A histidine in a loop of the target, directly after a glycine, offers a binder both a ring to lean against and a hydrogen-bonding partner. Nearby lie several leucines and some exposed helical backbone. The protein is a response regulator transcription factor from Pelagerythrobacter, possibly just one domain of it, and the binder is a 117-residue nanobody.

Target sequence: MDGAETFHVVEPDVRQRAAIARLALAAGHHAEVYASLGELGEYCPAGGLALVRCDGAGNIGGAIAVLRNKAIGLPVIATAPEPDVGQVVRAIRAGALDFLALPASENSFHELLGRLGDEAGEHLAAQRRLIEARKRVGTLTRREREVLDWLTRGQSNKAIAQTLRISPRTVEIHRANMMAKLGARHPAEAVRIRLDADG

Starting nanobody: QVQLQESGGGLVQAGGSLRLSCAASGSISPSYRMGWYRQAPGKQRELVAVILKETTYYADSVKGRFTISRDNAKNTVYLQMDSLRPEDTAVYYCNAREGYISGGNYWGQGTQVTVSS

This is the structural model for those sequences.
């Protein structure tokens, strides 16, 4: 298993899906295939890389958001037929690790593989931090989240109390509960978790 | 940590042959993706050949003329280059990869291959 990866191919066109899967297999890797993001989300894989069909500008951002909401921390490589430079740039800005133009060849697939490296590892780590941070923030009550949000904006407990129209003691209680739920020992850690949840 | 050292480059006449070697200083397993790349002056580095376990890939420009192989006992990967052409002139680099997400990605310093007319 060392050296081999699993490529999760999300591609609605059955011929393109099979062609991409064959490239992964021919390169000595594994392939799992899906007709849609919904199908991938139901399978919920824990590892590998996702090759996700991009239906147009900005669509890959939505795909990454869907995976994030399902707590799937896979790096995403966007795919599309005959992409223009704008599509590629927008995909990367939306969080795709790389882009594979379709139809792919053995050469273009192996060139893609050669580009992956320390950047992929850092990208995955950042994505996992985002998913974990959102999971933790999701355990907070509305009041706890409000306290966290204003703390992140640099407000003191007194200022937060005035903003939320509750007593400073009540703010301290919400903050303590929020810190415990986040597993944060210091306000800086809580702020970092909140910022990681924004992506 | 893996260090790679290429050898076997040099000057050869068109139609001739060379064998490049890539010796690893650390342990590499058959599961490492080993590759040869080349870069001619003023051009981008391009993929030449890859070996992962028993699977191989060759760029179209070298298919049928070049052969990649590995000797796991010697921690060495080879590129046999036959029927060399002037357009094969480049610095050849060895690459070793232990995956794409969190594994190592190692490069040698390169060996010059010059093919004269």
């Amino acid at each position: 298993m060392d050296g081999a990866e699993t490529f999760h191919v999300v591609e609605p066109d059955v011929r393109q899906r099979a062609a991409i899967a064959r490239l992964a297999l021919a390169a000595g890797h594994h392939a799992e295939v899906y007709a849609s993001l919904g199908e991938l989300g139901e399978y919920c894989p824990a590892g590998g890389l996702a090759l996700v069909r991009c239906d147009g500008a900005g669509n890959i951002g939505g795909a990454i958001a869907v995976l994030r909401n399902k707590a799937i921390g896979l790096p995403v490589i966007a795919t599309a037929p005959e992409p223009d430079v704008g599509q590629v740039v927008r995909a990367i800005r939306a969080g795709a690790l790389d882009f594979l133009a379709l139809p792919a060849s053995e050469n273009s697939f192996h060139e893609l593989l050669g580009r992956l490296g320390d950047e992929a590892g850092e990208h995955l780590a950042a994505q996992r931090r985002l998913i974990e941070a959102r999971k933790r923030v999701g355990t907070l009550t509305r009041r706890e989240r409000e306290v966290l949000d204003w703390l992140t904006r640099g407000q003191s407990n007194k200022a937060i109390a005035q903003t939320l129209r509750i007593s400073p003691r009540t703010v301290e209680i919400h903050r303590a509960n929020m810190m415990a739920k986040l597993g944060a020992r210091h306000p800086a850690e809580a702020v970092r978790i909140r910022l990681d949840a924004d992506g | 940590q893996v260090q790679l050292q290429e050898s076997g480059g040099g000057l050869v006449q068109a139609g001739g042959s060379l064998r490049l070697s890539c010796a690893a200083s650390g342990s590499i397993s058959p599961s490492y993706r080993m590759g040869w790349y080349r870069q001619a002056p003023g051009k981008q580095r391009e993929l030449v050949a890859v070996i992962l376990k028993e699977t191989t890939y060759y760029a179209d420009s070298v298919k049928g003329r070049f052969t990649i192989s590995r000797d796991n006992a010697k921690n060495t990967v080879y590129l046999q280059m036959d029927s060399l052409r002037p357009e094969d002139t480049a610095v050849y680099y060895c690459n070793a990869r232990e995956g794409y997400i969190s594994g190592g990605n190692y490069w040698g310093q390169g060996t010059q291959v010059t093919v004269s007319s």

All structures and changes in binding described here come from computation, and none has been checked by experiment. Numbering runs sequentially along each chain, with no antibody scheme.

That histidine is the target's H29, and the nanobody's Y100 hydrogen-bonds to it. Beside Y100 in CDR3, I101 lies against the target's L49 and L124, while R97 reaches backbone at G114 and L116. CDR2 covers the target's A27, G28 and the helix bearing H110. Each mutant is compared with the parent sequence, the best design so far.

The first mutant combines P to S at position 30 with L to F at position 52, and is predicted to improve binding. Position 30, in CDR1, has no lasting contact as either residue. In CDR2, L52 reaches only the target's G28, whereas F52 spreads across G3, A4, G28 and H29, and the neighbouring binder K53 gains a hydrogen bond to G28's backbone. A flat ring suits such small residues, so F52 probably supplies the gain, though it is not tested alone. Both substitutions enter the parent sequence.

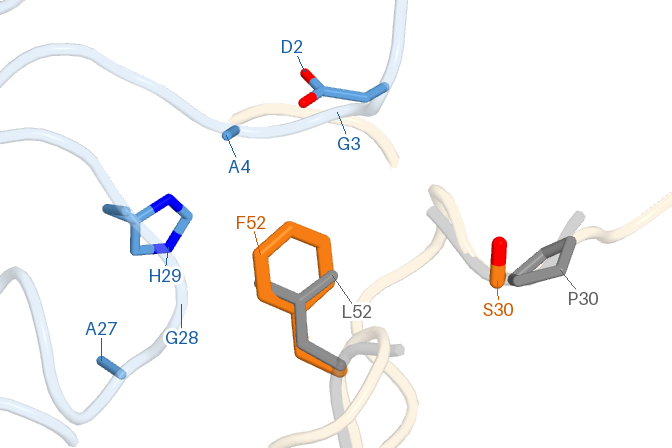
L to F at position 52 and P to S at position 30 near target G3, A4, G28 and H29, with old side chains gray, new ones orange and target residues blue. Each close-up shows one of several predicted models, with close polar atoms joined by dashes; the text follows the consensus of the predictions, so the two can differ.

Y to F at position 57, in CDR2, leaves predicted binding essentially unchanged. The ring still rests against the target's E106, N107 and H110, so the lost hydrogen bond to N107 appears to be worth little. The parent keeps tyrosine.

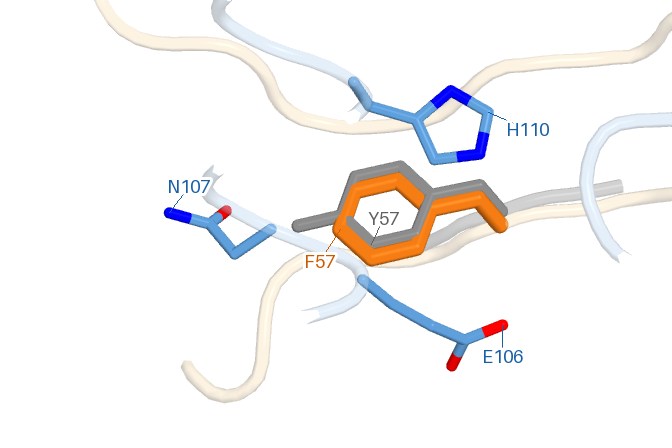
Y to F at position 57, beside target E106, N107 and H110.

Pairing K to H at position 53 with I to E at position 101 is predicted to destabilize the complex severely. The mutant cannot be placed reliably. In the parent, K53 forms a salt bridge with the target's D2, and I101 nestles among L49, P75 and L124. Histidine is shorter and mostly neutral, while glutamate brings charge to a greasy patch, so either could be responsible.

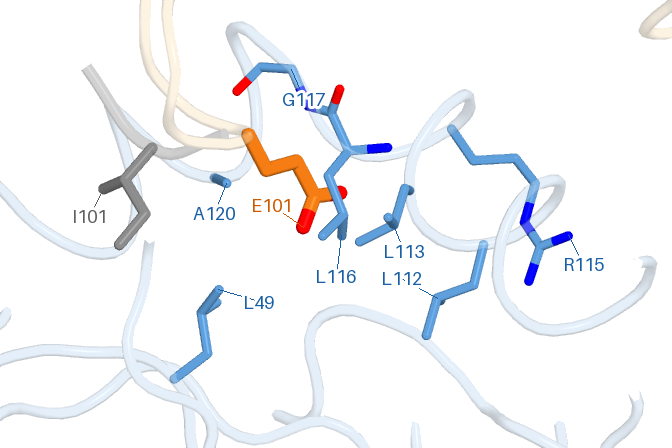
I to E at position 101, overlaid on the parent pose near target L49, L113 and L116.

With G to R at position 103, in CDR3, binding is predicted to be greatly impaired. Glycine grazes the target's D118, and arginine only brushes D118 and M1. The binder's I101 trades P75 for E5, T55 leaves A27, and R33 loses its hydrogen bond to H110's backbone. Perhaps a large side chain here shifts the loop and unsettles distant contacts.

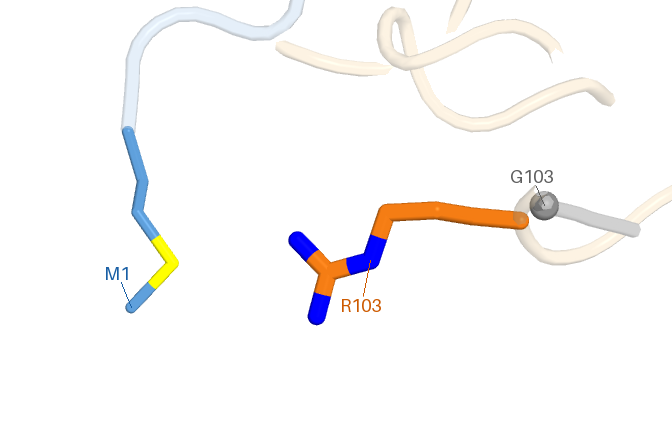
G to R at position 103, with target M1.

F to H at position 52 is predicted to destabilize the complex sharply, and no dependable pose emerges. Histidine is also flat, but it is smaller and more polar, and presumably covers the target's G3, A4, G28 and H29 less well.

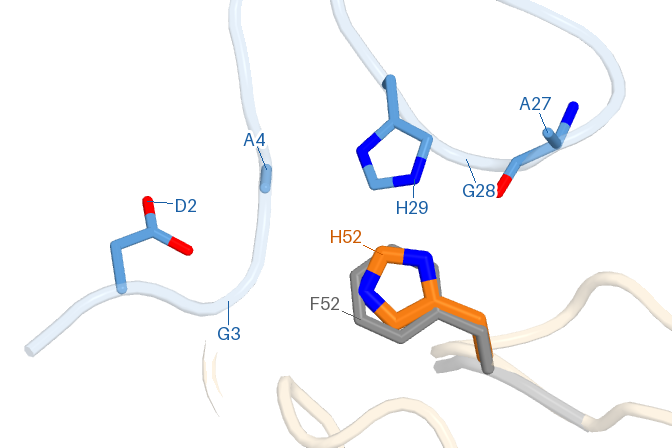
F to H at position 52, among target G3, A4, G28 and H29.

A large predicted loss of binding follows R to D at position 97, with the binder's placement left uncertain. Arginine hydrogen-bonds to the target's backbone at L113, G114 and L116, where a helix ends and carbonyl oxygens are typically exposed. A short, negative aspartate cannot donate to them and would likely be repelled.

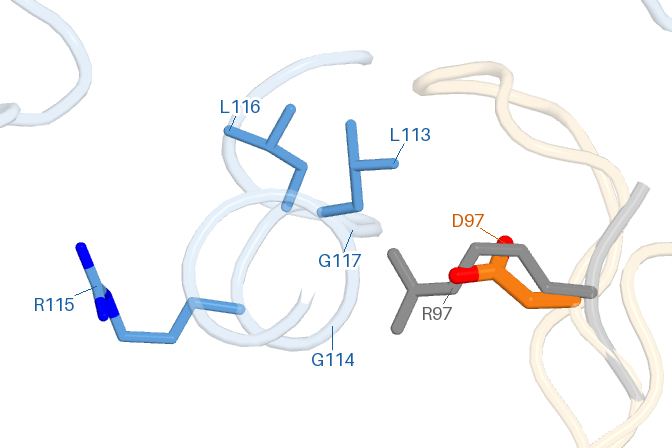
R to D at position 97, overlaid on the parent pose beside target L113, G114 and L116.

Together, F to Y at position 52 and I to L at position 101 are predicted to impair binding heavily. There is no trustworthy pose to inspect. The added hydroxyl might crowd the target around G28, or leucine's different branching might fit poorly against L49 and L124; the pair cannot be separated.

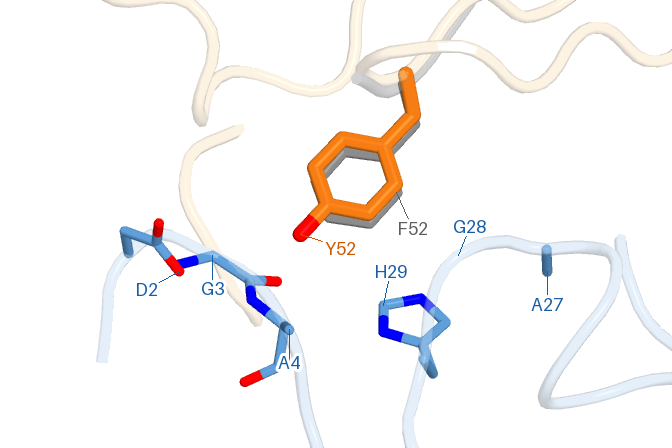
F to Y at position 52, near target G3, A4, G28 and H29.

Y to W at position 100 is predicted to destabilize the complex. Tryptophan keeps tyrosine's contacts with the target's E5, H29, L113 and L116, including the H29 hydrogen bond, and adds F7 and L49. However, the binder's R97 loses its bond to G114 while coming against G117, and I101 loses P75. The bigger ring seems to gain its contacts at its neighbours' expense.

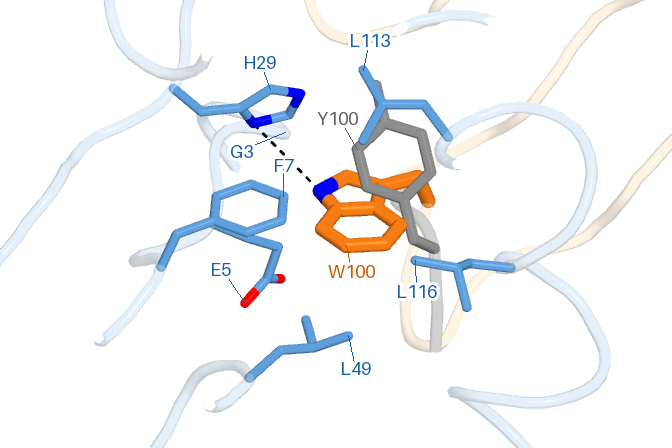
Y to W at position 100, amid target E5, F7, H29, L49, L113 and L116.

The mutant carrying R to Y at position 33 and F to V at position 52 is predicted to impair binding severely. Its docking is unresolved. It gives up both the CDR1 arginine that bonds to the target's H110 backbone and the ring over G28, and either loss might suffice.

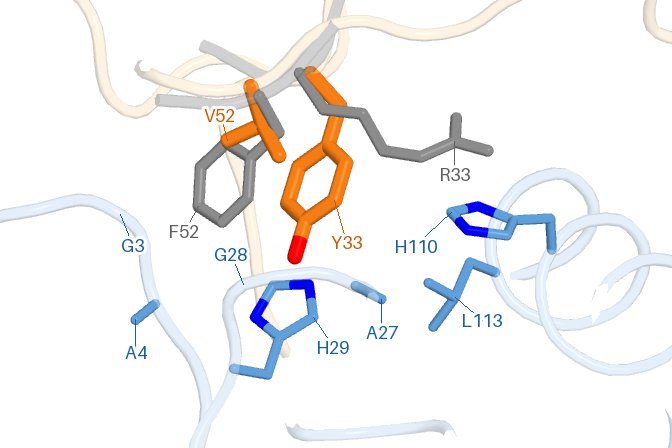
R to Y at position 33 and F to V at position 52, overlaid on the parent pose near target G28, H29 and H110.

T to I at position 55, in CDR2, is predicted to impair binding. Threonine sits against the target's A27, but isoleucine merely skims A26, A27 and G28, and the binder's F52 loses A4. The extra bulk may hold the loop slightly away.

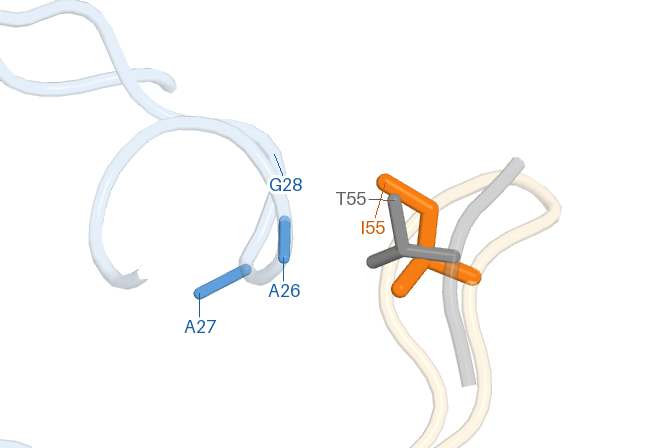
T to I at position 55, beside target A26, A27 and G28.

Combining F to L at position 52 with I to V at position 101 is predicted to destabilize the complex greatly. Valine retains the target's L49, P75 and L124 and adds a backbone hydrogen bond to G121. Leucine retreats to G28 alone, and the binder's K53 loses its bond there. That points toward the missing ring, although valine may contribute.

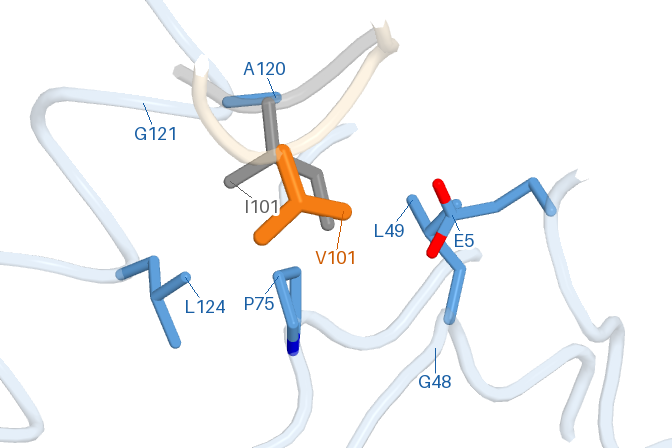
I to V at position 101, near target L49, P75, G121 and L124.

For S to Y at position 31, in CDR1, the prediction is a steep fall in binding, without a reliable pose. Serine lies against the target's D2, where there may be too little room for tyrosine.

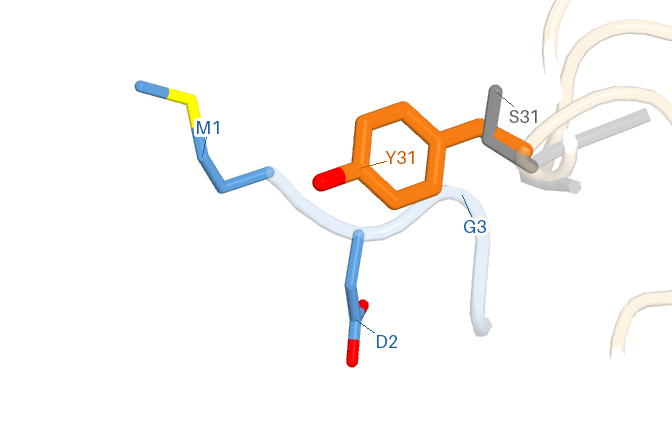
S to Y at position 31, by target M1, D2 and G3.

K to N at position 53 with T to D at position 55 is predicted to destabilize the complex strongly. The binder finds no convincing position. Asparagine cannot form the salt bridge to the target's D2, and aspartate replaces the A27 contact with a charged group. Both are plausible causes.

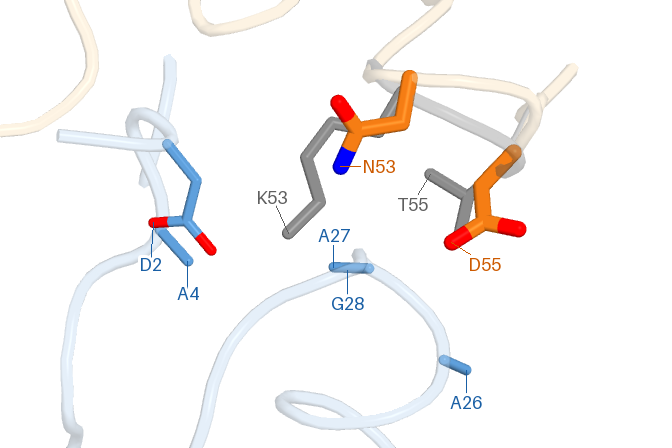
K to N at position 53 and T to D at position 55, overlaid on the parent pose near target D2, A27 and G28.

Y to F at position 100 plus G to Y at position 103 is predicted to impair binding. Phenylalanine keeps the surrounding contacts and adds the target's F7, but cannot hydrogen-bond to H29. Y103 finds no stable partner, while the binder's F52 loses A4 and I101 loses P75. Either substitution could account for the decline.

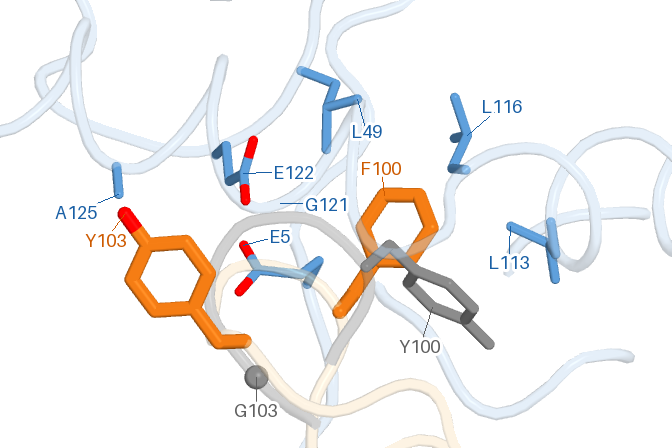
Y to F at position 100 and G to Y at position 103, with target E5, L113, L116 and G121.

R to K at position 97 is predicted to stabilize the complex. Lysine keeps the backbone hydrogen bonds to the target's G114 and L116, drops the one to L113, and settles against G114. The binder's R33 now touches L113. A slimmer positive side chain may let the surfaces fit more closely, and K97 joins the parent sequence.

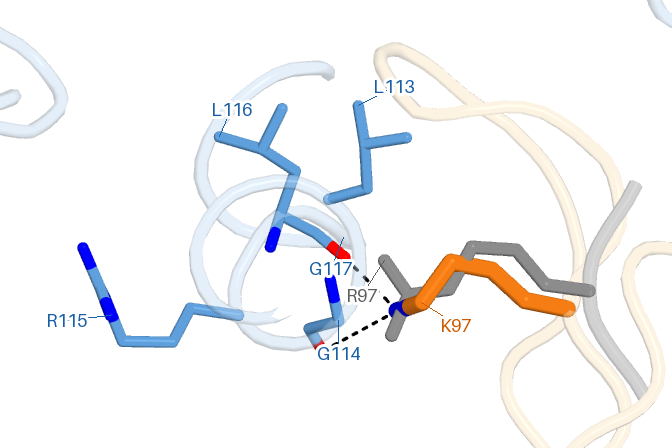
R to K at position 97, beside target L113, G114 and L116.

On this parent, Y to F at position 57 with G to Y at position 103 is predicted to impair binding. F57 keeps the ring contacts without the bond to the target's N107, and Y103 gives up the light touch on D118 and gains nothing lasting. Since F57 alone was neutral earlier, Y103 is the likelier cause, though the contacts say little about why.

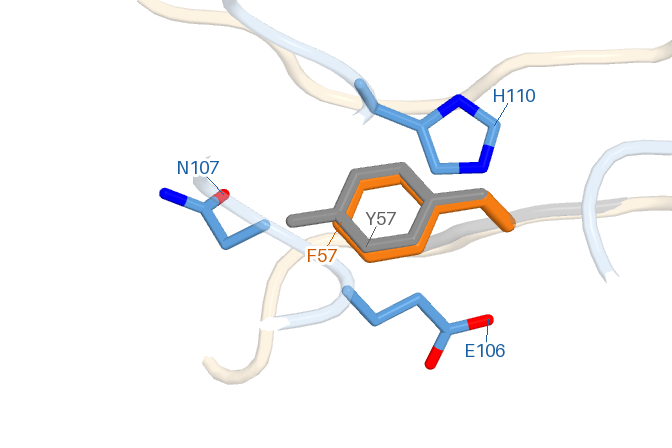
Y to F at position 57, against target E106, N107 and H110.

The best design therefore carries S30, F52 and K97. Its interface is modelled with confidence, and it is predicted to bind much better than the starting nanobody.

Final sequence: QVQLQESGGGLVQAGGSLRLSCAASGSISSSYRMGWYRQAPGKQRELVAVIFKETTYYADSVKGRFTISRDNAKNTVYLQMDSLRPEDTAVYYCNAKEGYISGGNYWGQGTQVTVSS

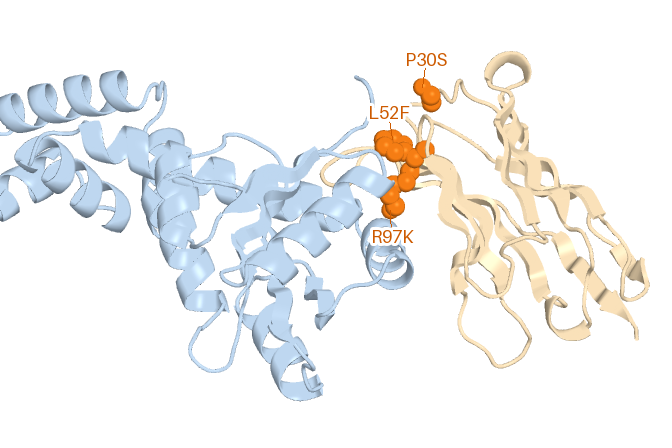
The whole final complex, with the target pale blue, the binder pale orange and the side chains that differ from the start as orange spheres.

For this target, the predictions favor a nonpolar ring at binder position 52, covering G3, A4, G28 and H29, and a positive donor at 97, preferably lysine, facing the G114 and L116 backbone. They favor tyrosine at 100 against H29, L113 and L116, and a ring at 57 against H110, with the hydroxyl optional. Isoleucine at 101 by L49 and L124, lysine at 53 by D2 and arginine at 33 by H110 look worth keeping, although each was changed only alongside another substitution. The things to avoid are added bulk at 31, 55, 100 and 103, negative charge at 97, and smaller or more polar residues at 52.